Q: Which surface of the target does this antibody Fv cover?

A: It covers a largely hydrophobic patch of strands and loops, an acidic spot beside it, and the C-terminal tail of a Chloroflexota molybdopterin synthase sulfur carrier subunit. The structures and effects described here are model predictions, untested by experiment.

Q: The target sequence is: MTTVHVRLYAGLQDMIGARDIDMDLPAGATVARLREQLGQQYPVVQAFLPVLVCAVDEEYVPNEHVLREGDRVALIPPVSGGR

The starting heavy (HC) and light (LC) variable domains, numbered sequentially along each chain, are: VH: QVQLPESGPRLVKPSETLSLTCSVSGESSSLSIIFWTWIRQHPGKGLEWIGNIVAPPFRRYSPSLKTRLTISIDTSKNQFYLRLNSATAADTAVYYCARLLYELDPDGNLVYAIDVWGQGTTVTVSS VL: DIVMTQSPLSLPVTPGEPASISCRSSQSLLDSNGVSYLDWYLQKPGQSPQLLIYLASNRASGVPDRFSGSGSGTYFTLKISRVEAEDVGVYYCMQTYDFNPTFGQGTKVEIK

Folding the sequences together gives this model.
Amino acid sequence: MTTVHVRLYAGLQDMIGARDIDMDLPAGATVARLREQLGQQYPVVQAFLPVLVCAVDEEYVPNEHVLREGDRVALIPPVSGGR
Amino acid sequence: QVQLPESGPRLVKPSETLSLTCSVSGESSSLSIIFWTWIRQHPGKGLEWIGNIVAPPFRRYSPSLKTRLTISIDTSKNQFYLRLNSATAADTAVYYCARLLYELDPDGNLVYAIDVWGQGTTVTVSS
Amino acid sequence: DIVMTQSPLSLPVTPGEPASISCRSSQSLLDSNGVSYLDWYLQKPGQSPQLLIYLASNRASGVPDRFSGSGSGTYFTLKISRVEAEDVGVYYCMQTYDFNPTFGQGTKVEIK
Repeated sequence: MTTVHVRLYAGLQDMIGARDIDMDLPAGATVARLREQLGQQYPVVQAFLPVLVCAVDEEYVPNEHVLREGDRVALIPPVSGGR
Repeated sequence: QVQLPESGPRLVKPSETLSLTCSVSGESSSLSIIFWTWIRQHPGKGLEWIGNIVAPPFRRYSPSLKTRLTISIDTSKNQFYLRLNSATAADTAVYYCARLLYELDPDGNLVYAIDVWGQGTTVTVSS
Repeated sequence: DIVMTQSPLSLPVTPGEPASISCRSSQSLLDSNGVSYLDWYLQKPGQSPQLLIYLASNRASGVPDRFSGSGSGTYFTLKISRVEAEDVGVYYCMQTYDFNPTFGQGTKVEIK
């Protein structure tokens, strides 16, 4: 079991009702698994899952990126005009 | 129509900082993530990605330039910037700003591509 | 870095004839959803590059249907069914699989 600290940006904060959440993931989980589990926990964000960008240590990372215990993860949703 | 004019000095002395501005203009209302991108093209050669920035400011830099490179954004001015420290003759190139668009179209299909390029600005690094 | 290798590097063409350009990547560009992260750009003489094909096979808005892209994984092809004089320039493939985009060397297409 791996716990990551998730910072939510833009409309994700309003949809989920928090700026920060902790997520418990299976050991060896990737960003792809994080997206899936986020959608299961918060169905309201399902529409954003395919285009959600994940960043770790101020760099955005691909779906295959393996998450580690205590990682600080930012989730960036689409916004009007990409701003 | 989105436009991305580049501006900045066309001549830079060796060891000094190469600094460019991309001014973003035009209408864009689609729901997307945009990676605001710098690309360069050396004389007579191909294209090289330099780096990009998404707001809130998260960045990726080309590994070969990372130690000298800063990309920043000012959303209130609709501008993003390139700073390349310790310039050498090898940095002589045409510099492009570009919009790398990441979105779902109305049919739910992924779009991920550079759909808008600036006109390019030539920077020469010379004594 | 993912290395992109184009062939041929120079392609003299006769108007009205077909043309084909290949692009090979040093590793697979295919994700778990079946998407291949390979784009094609054309840089006409004196101009900035412009998008032709994105994600292997999708034509960008305004691109004539004589242009088509195919391929998956590590090998991709851009085809021009009937070359026109306005198609001259340098064609580049670009990968976006790992968020560190890299370009092929370019293929110069010119009228013989």

What does HC Y102F with LC F99L do?

A: It is predicted to strengthen binding and becomes the current lead. HC 102, in CDR-H3, still lies against target V51 and V53, and LC 99, in CDR-L3, against target Y60, V61 and P62. Shedding a hydroxyl may suit the valines, but neither change is isolated.

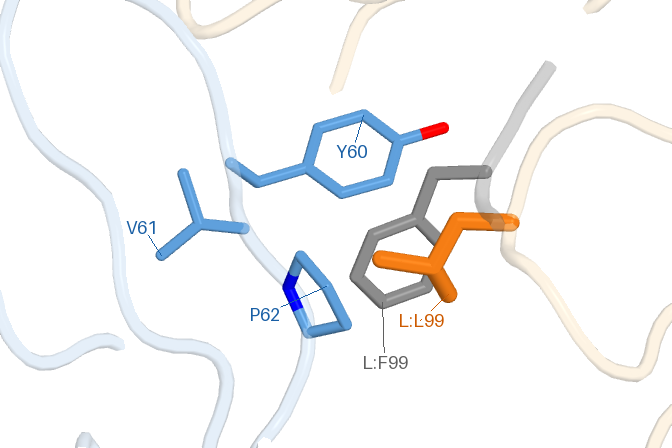
LC F99L beside target Y60, V61 and P62, with old side chains gray, new ones orange and the target blue. In every panel, a dashed line is a polar contact in that particular model; the discussion ignores those that don't recur across predictions.

Q: And HC L31N/N52F/F102W?

A: It comes out far behind in the prediction, with no reliable placement. In the lead, HC L31 covers target P78 to S80, HC N52 hydrogen-bonds to target Y60, and HC F102 meets the valines. Lost bonding and added bulk are both plausible causes.

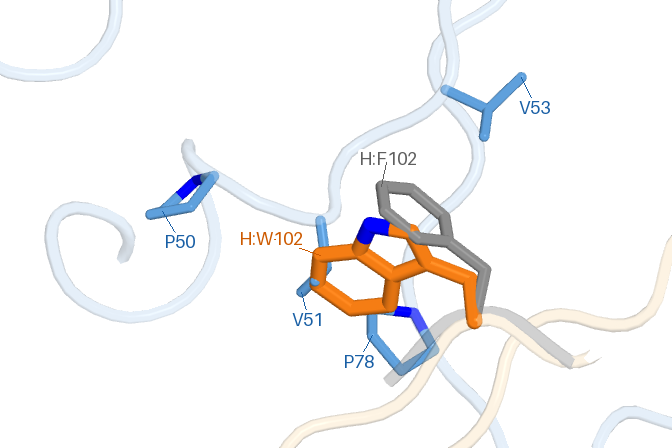
HC F102W overlaid on the earlier pose, near target V51, V53 and P78.

Q: How does HC L31I/F58M fare?

A: It is a poorer predicted binder. In CDR-H2, methionine keeps most of the phenylalanine's site and adds target Y60, but loses target Y9. The pose shifts, HC 31 moves from target P78 to S80 onto G82, and HC S32 loses its backbone bond to target V79.

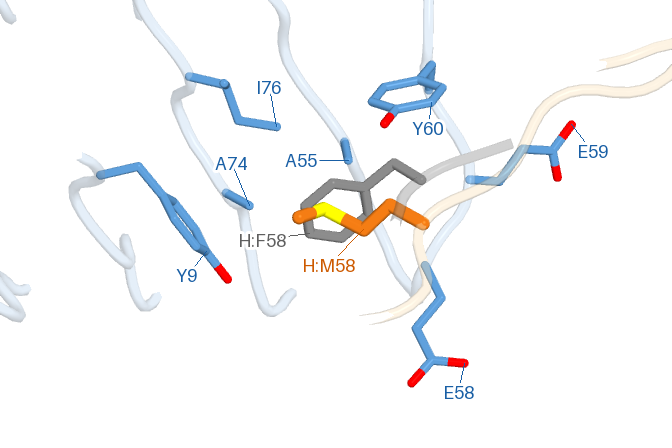
HC F58M among target Y9, A55, E58, Y60 and I76.

Q: What about HC S28W/S30A, in CDR-H1?

A: The variant is predicted to bind worse. Both serines only graze the target's tail. Alanine does likewise, while tryptophan gains packing and a backbone hydrogen bond at target G81. These contacts don't explain the decline.

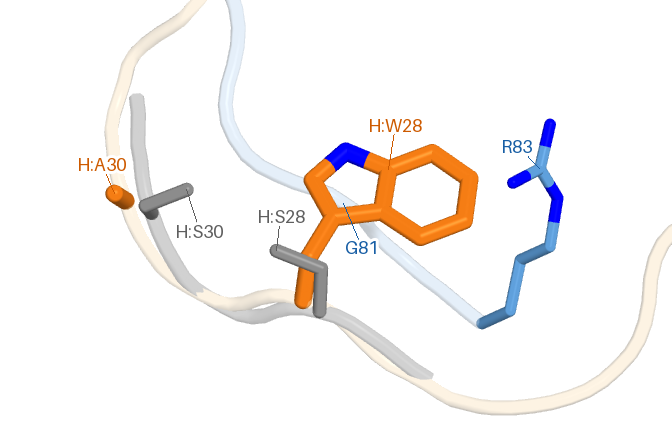
HC S28W/S30A near target G81 and R83.

Q: And HC L31N with LC L99Q?

A: The pair is predicted to weaken binding greatly. HC N31 merely brushes the tail that leucine covered, and LC Q99 keeps target Y60 and P62 but loses V61. Polar amides probably replace leucine poorly on these nonpolar surfaces.

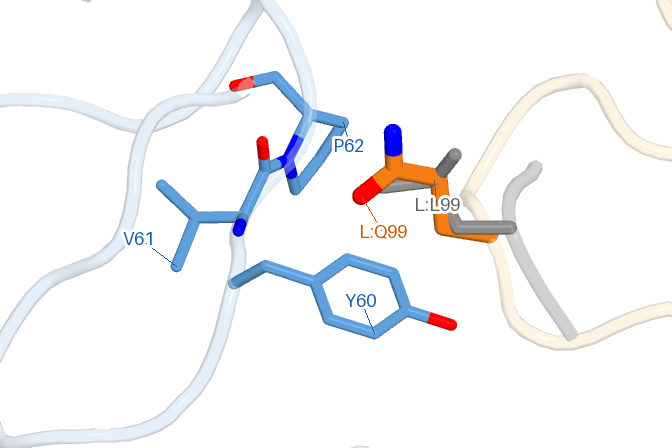
LC L99Q beside target Y60, V61 and P62.

Q: What happens with HC P56Y/F58N?

A: It is a far poorer predicted binder, and its pose is uncertain. HC P56 and F58 both rest against target Y9 and I76 in the lead. Removing proline may loosen CDR-H2, while asparagine offers little hydrophobic surface.

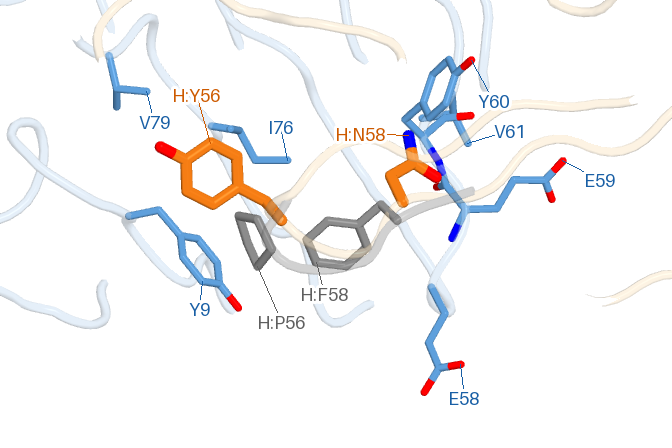
HC P56Y/F58N overlaid on the earlier pose, near target Y9, E58, Y60 and I76.

Q: And HC F58S/R60F?

A: This falls far behind in the prediction, without a dependable pose. Serine probably cannot fill the ring's place over target A55, A74 and I76. Phenylalanine cannot make HC R60's salt bridge to target E59 or its hydrogen bond to the target Y60 backbone.

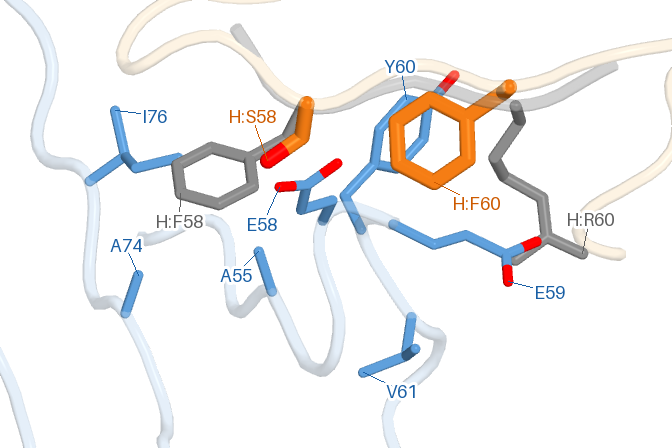
HC F58S/R60F overlaid on the earlier pose, near target A55, E59, Y60 and I76.

Q: What does HC I33P/L110V do?

A: It is predicted to destabilize the complex severely. In a shifted pose, HC 33 trades target V53, P77 and P78 for I76, while HC 110 goes from grazing target V51 to resting on V51 and P78. HC L31 and S32 lose tail contacts, perhaps because proline distorts CDR-H1.

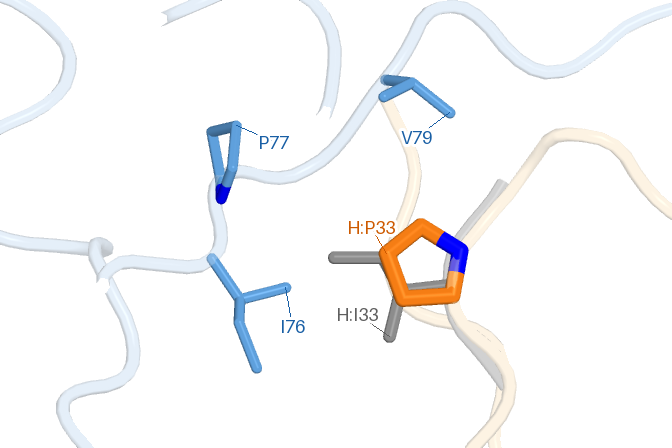
HC I33P near target I76, P77 and V79, with the old binder overlaid on the new pose.

Q: How about HC S32N/R59P?

A: It is predicted to bind much worse, with no trustworthy pose. The original residues make backbone hydrogen bonds, HC S32 to target V79 and HC R59 to target E58. Proline lacks an amide hydrogen and may disrupt that pairing.

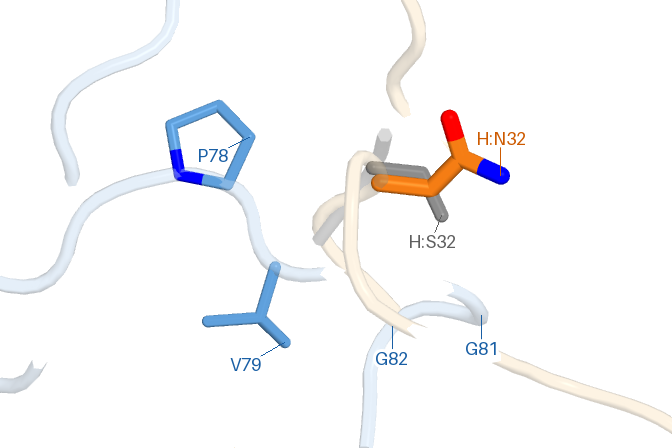
HC S32N overlaid on the earlier pose, near target P78, V79 and G81.

Q: And HC F58L/R60M?

A: The prediction puts it far behind and leaves its placement unresolved. Leucine lacks the ring's broad face for the site around target I76, and methionine lacks arginine's polar links to target E59 and Y60. Their shares cannot be separated.

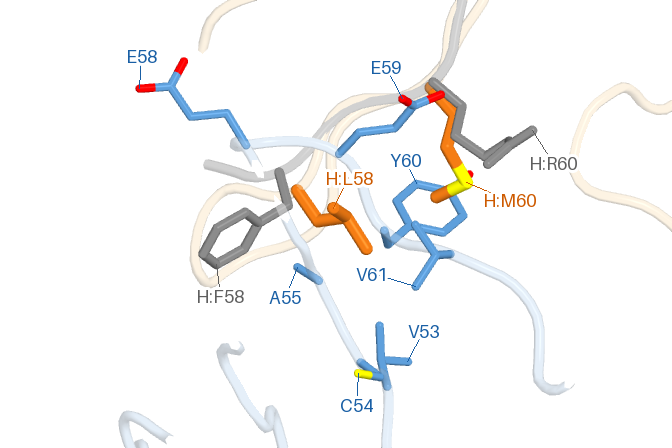
HC F58L/R60M overlaid on the earlier pose, near target A55, E58, E59 and Y60.

Q: What about HC F58W/L104I?

A: It is predicted to weaken binding. Tryptophan keeps the ring's partners and adds target Y60. HC 104 leaves target V51 for P78 and a backbone bond to V79, while HC L31 and S32 lose tail contacts. The shifted pose obscures the cause.

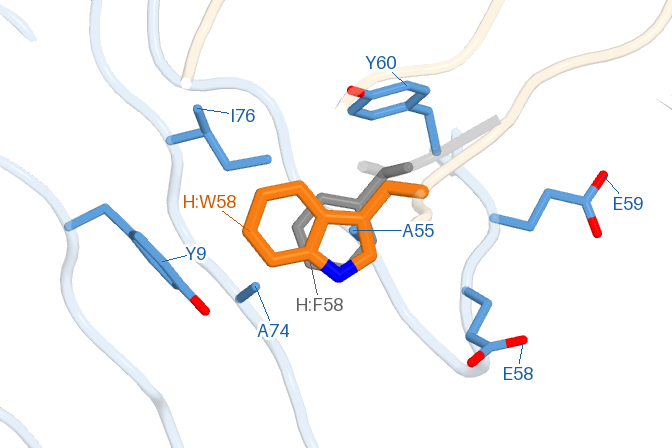
HC F58W among target Y9, A55, Y60, A74 and I76.

Q: And HC S30T/V54T?

A: It comes out ahead in the prediction and becomes the current lead. HC 30 still only skims the tail. HC V54 hardly reached target Y60, whereas threonine, similar in shape but with a hydroxyl, touches and hydrogen-bonds to it, a plausible contributor. The pose also shifts: HC R59 pairs with the target Y60 backbone, HC L31 leaves target P78 and V79, and HC S32 now bonds to V79 through its side chain.

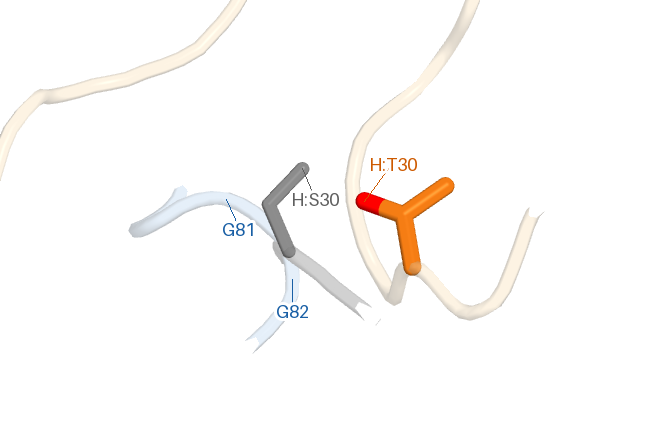
HC S30T near target G81 and G82, with the old binder overlaid on the new pose.

Q: What does HC F102W with LC N33S/L99Y do?

A: It is a much poorer predicted binder. HC 102 adds target I76 to V53, P77 and P78, and LC Y99 adds target V53 and a hydrogen bond to the L52 backbone. LC 33, however, loses its bond to the target A47 backbone. That loss, or crowding by larger rings, may outweigh the gains.

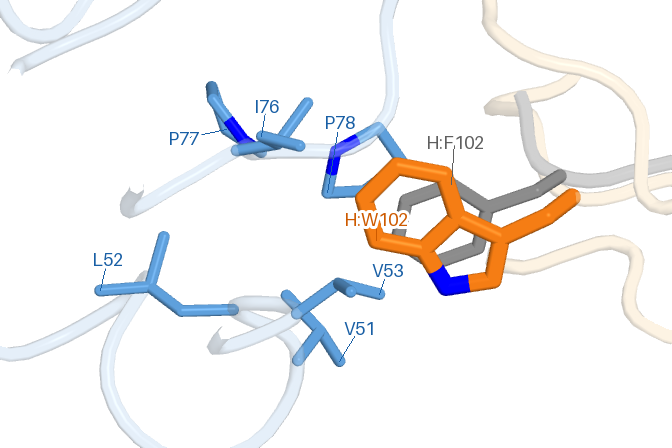
HC F102W beside target V53, I76, P77 and P78.

Q: And HC S29V/F58Y?

A: It is predicted to bind worse. Tyrosine keeps the ring's contacts and hydrogen-bonds to target Y9, but HC 29 loses its faint touch on the tail and HC S32 its bond to target V79. Burying the hydroxyl might cost more than it returns.

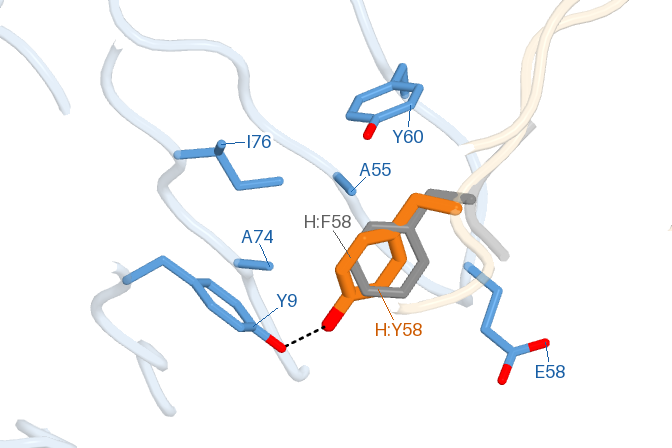
HC F58Y among target Y9, A55, Y60 and I76.

Q: How does HC R60V/D105N with LC L99M fare?

A: It is predicted to stabilize the complex and becomes the current lead. HC V60 keeps contact with target Y60 but gives up arginine's polar links, and HC R59 loses a salt bridge to target E58. LC 99 keeps target Y60 and V61 but loses P62, and HC 105 makes no lasting contact before or after. The contacts don't explain the gain, but arginine at HC 60 appears dispensable here.

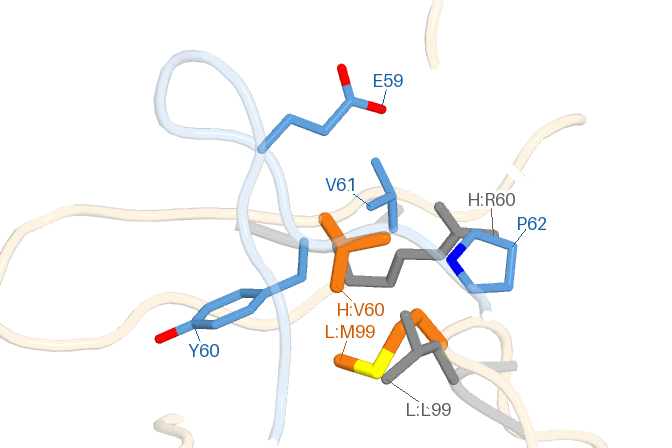
HC R60V and LC L99M near target E59, Y60, V61 and P62.

Q: What about HC V60L/L101F with LC D31S?

A: It is predicted to weaken binding sharply, and no convincing pose emerges. In the lead, HC V60 touches target Y60, LC D31 touches target P50, and HC L101 has no stable target contact. Extra bulk might disturb the loops, but the cause is unclear.

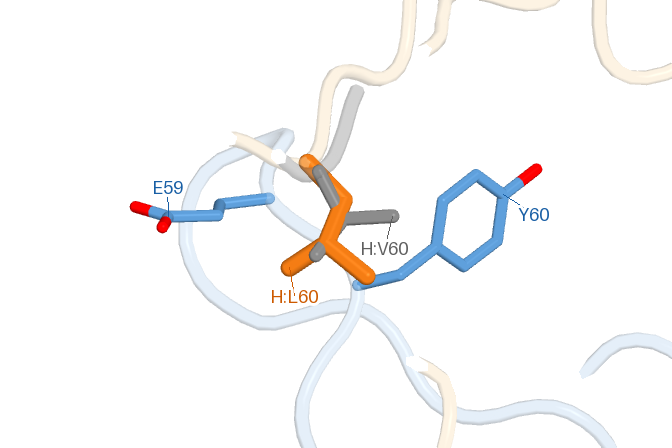
HC V60L near target E59 and Y60.

Q: And HC F35Y/F102L?

A: It is predicted to bind far worse, with its placement in doubt. Both phenylalanines meet target V53; HC F35 also reaches Y60, and HC F102 reaches P77 and P78. An added hydroxyl and a lost ring may each spoil this hydrophobic fit.

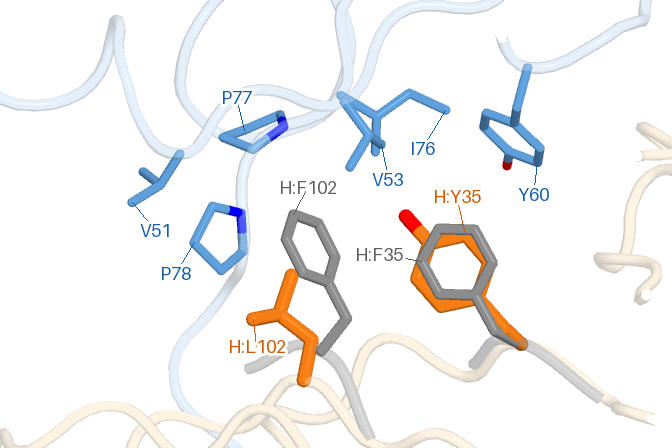
HC F35Y/F102L overlaid on the earlier pose, near target V53, Y60, P77 and P78.

Q: What happens with HC F35N/L104P?

A: It lands far behind in the prediction, lacking a reliable pose. Asparagine removes the ring against target V53 and Y60. Proline may break HC L104's backbone bond to target V79 and its packing against P78 and V79.

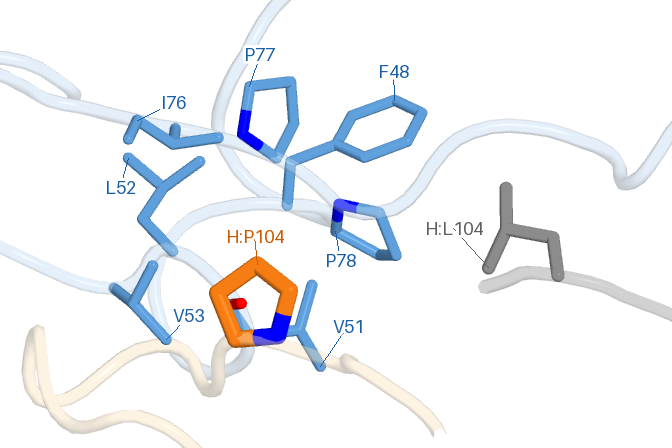
HC L104P overlaid on the earlier pose, near target V53, P77 and P78.

Q: Which design is best overall?

A: The one carrying HC S30T/V54T/R60V/Y102F/D105N and LC F99M. It is predicted to bind far better than the start, with a confidently modelled interface.

Its sequences are: VH: QVQLPESGPRLVKPSETLSLTCSVSGESSTLSIIFWTWIRQHPGKGLEWIGNITAPPFRVYSPSLKTRLTISIDTSKNQFYLRLNSATAADTAVYYCARLLFELNPDGNLVYAIDVWGQGTTVTVSS VL: DIVMTQSPLSLPVTPGEPASISCRSSQSLLDSNGVSYLDWYLQKPGQSPQLLIYLASNRASGVPDRFSGSGSGTYFTLKISRVEAEDVGVYYCMQTYDMNPTFGQGTKVEIK

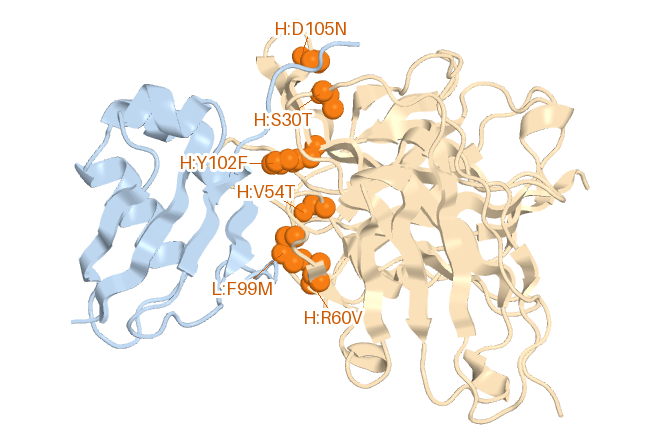
The final complex, with the target pale blue, the binder pale orange and changed side chains as orange spheres.

Q: What does this target want from a binder?

A: The predictions favor hydrophobic coverage edged with hydrogen bonds, though grouped changes leave individual credit uncertain. They favor phenylalanine at HC 35 and 102 over target V53, and at HC 58 over target A55, A74 and I76. Target Y60 suits a small hydroxyl at HC 54, valine at HC 60, and leucine or methionine at LC 99. HC I33 and L104 cover target I76, P78 and V79. Polar anchors include HC S32 to target V79, HC R59's backbone to target E58 and Y60, HC K66 to target E59, and LC N33 to target A47.

The predictions disfavor new prolines at HC 33, 59 and 104, amides replacing hydrophobic contacts, tryptophan at HC 102, and every replacement tried for HC F58. Extra contacts alone do not assure better predicted binding.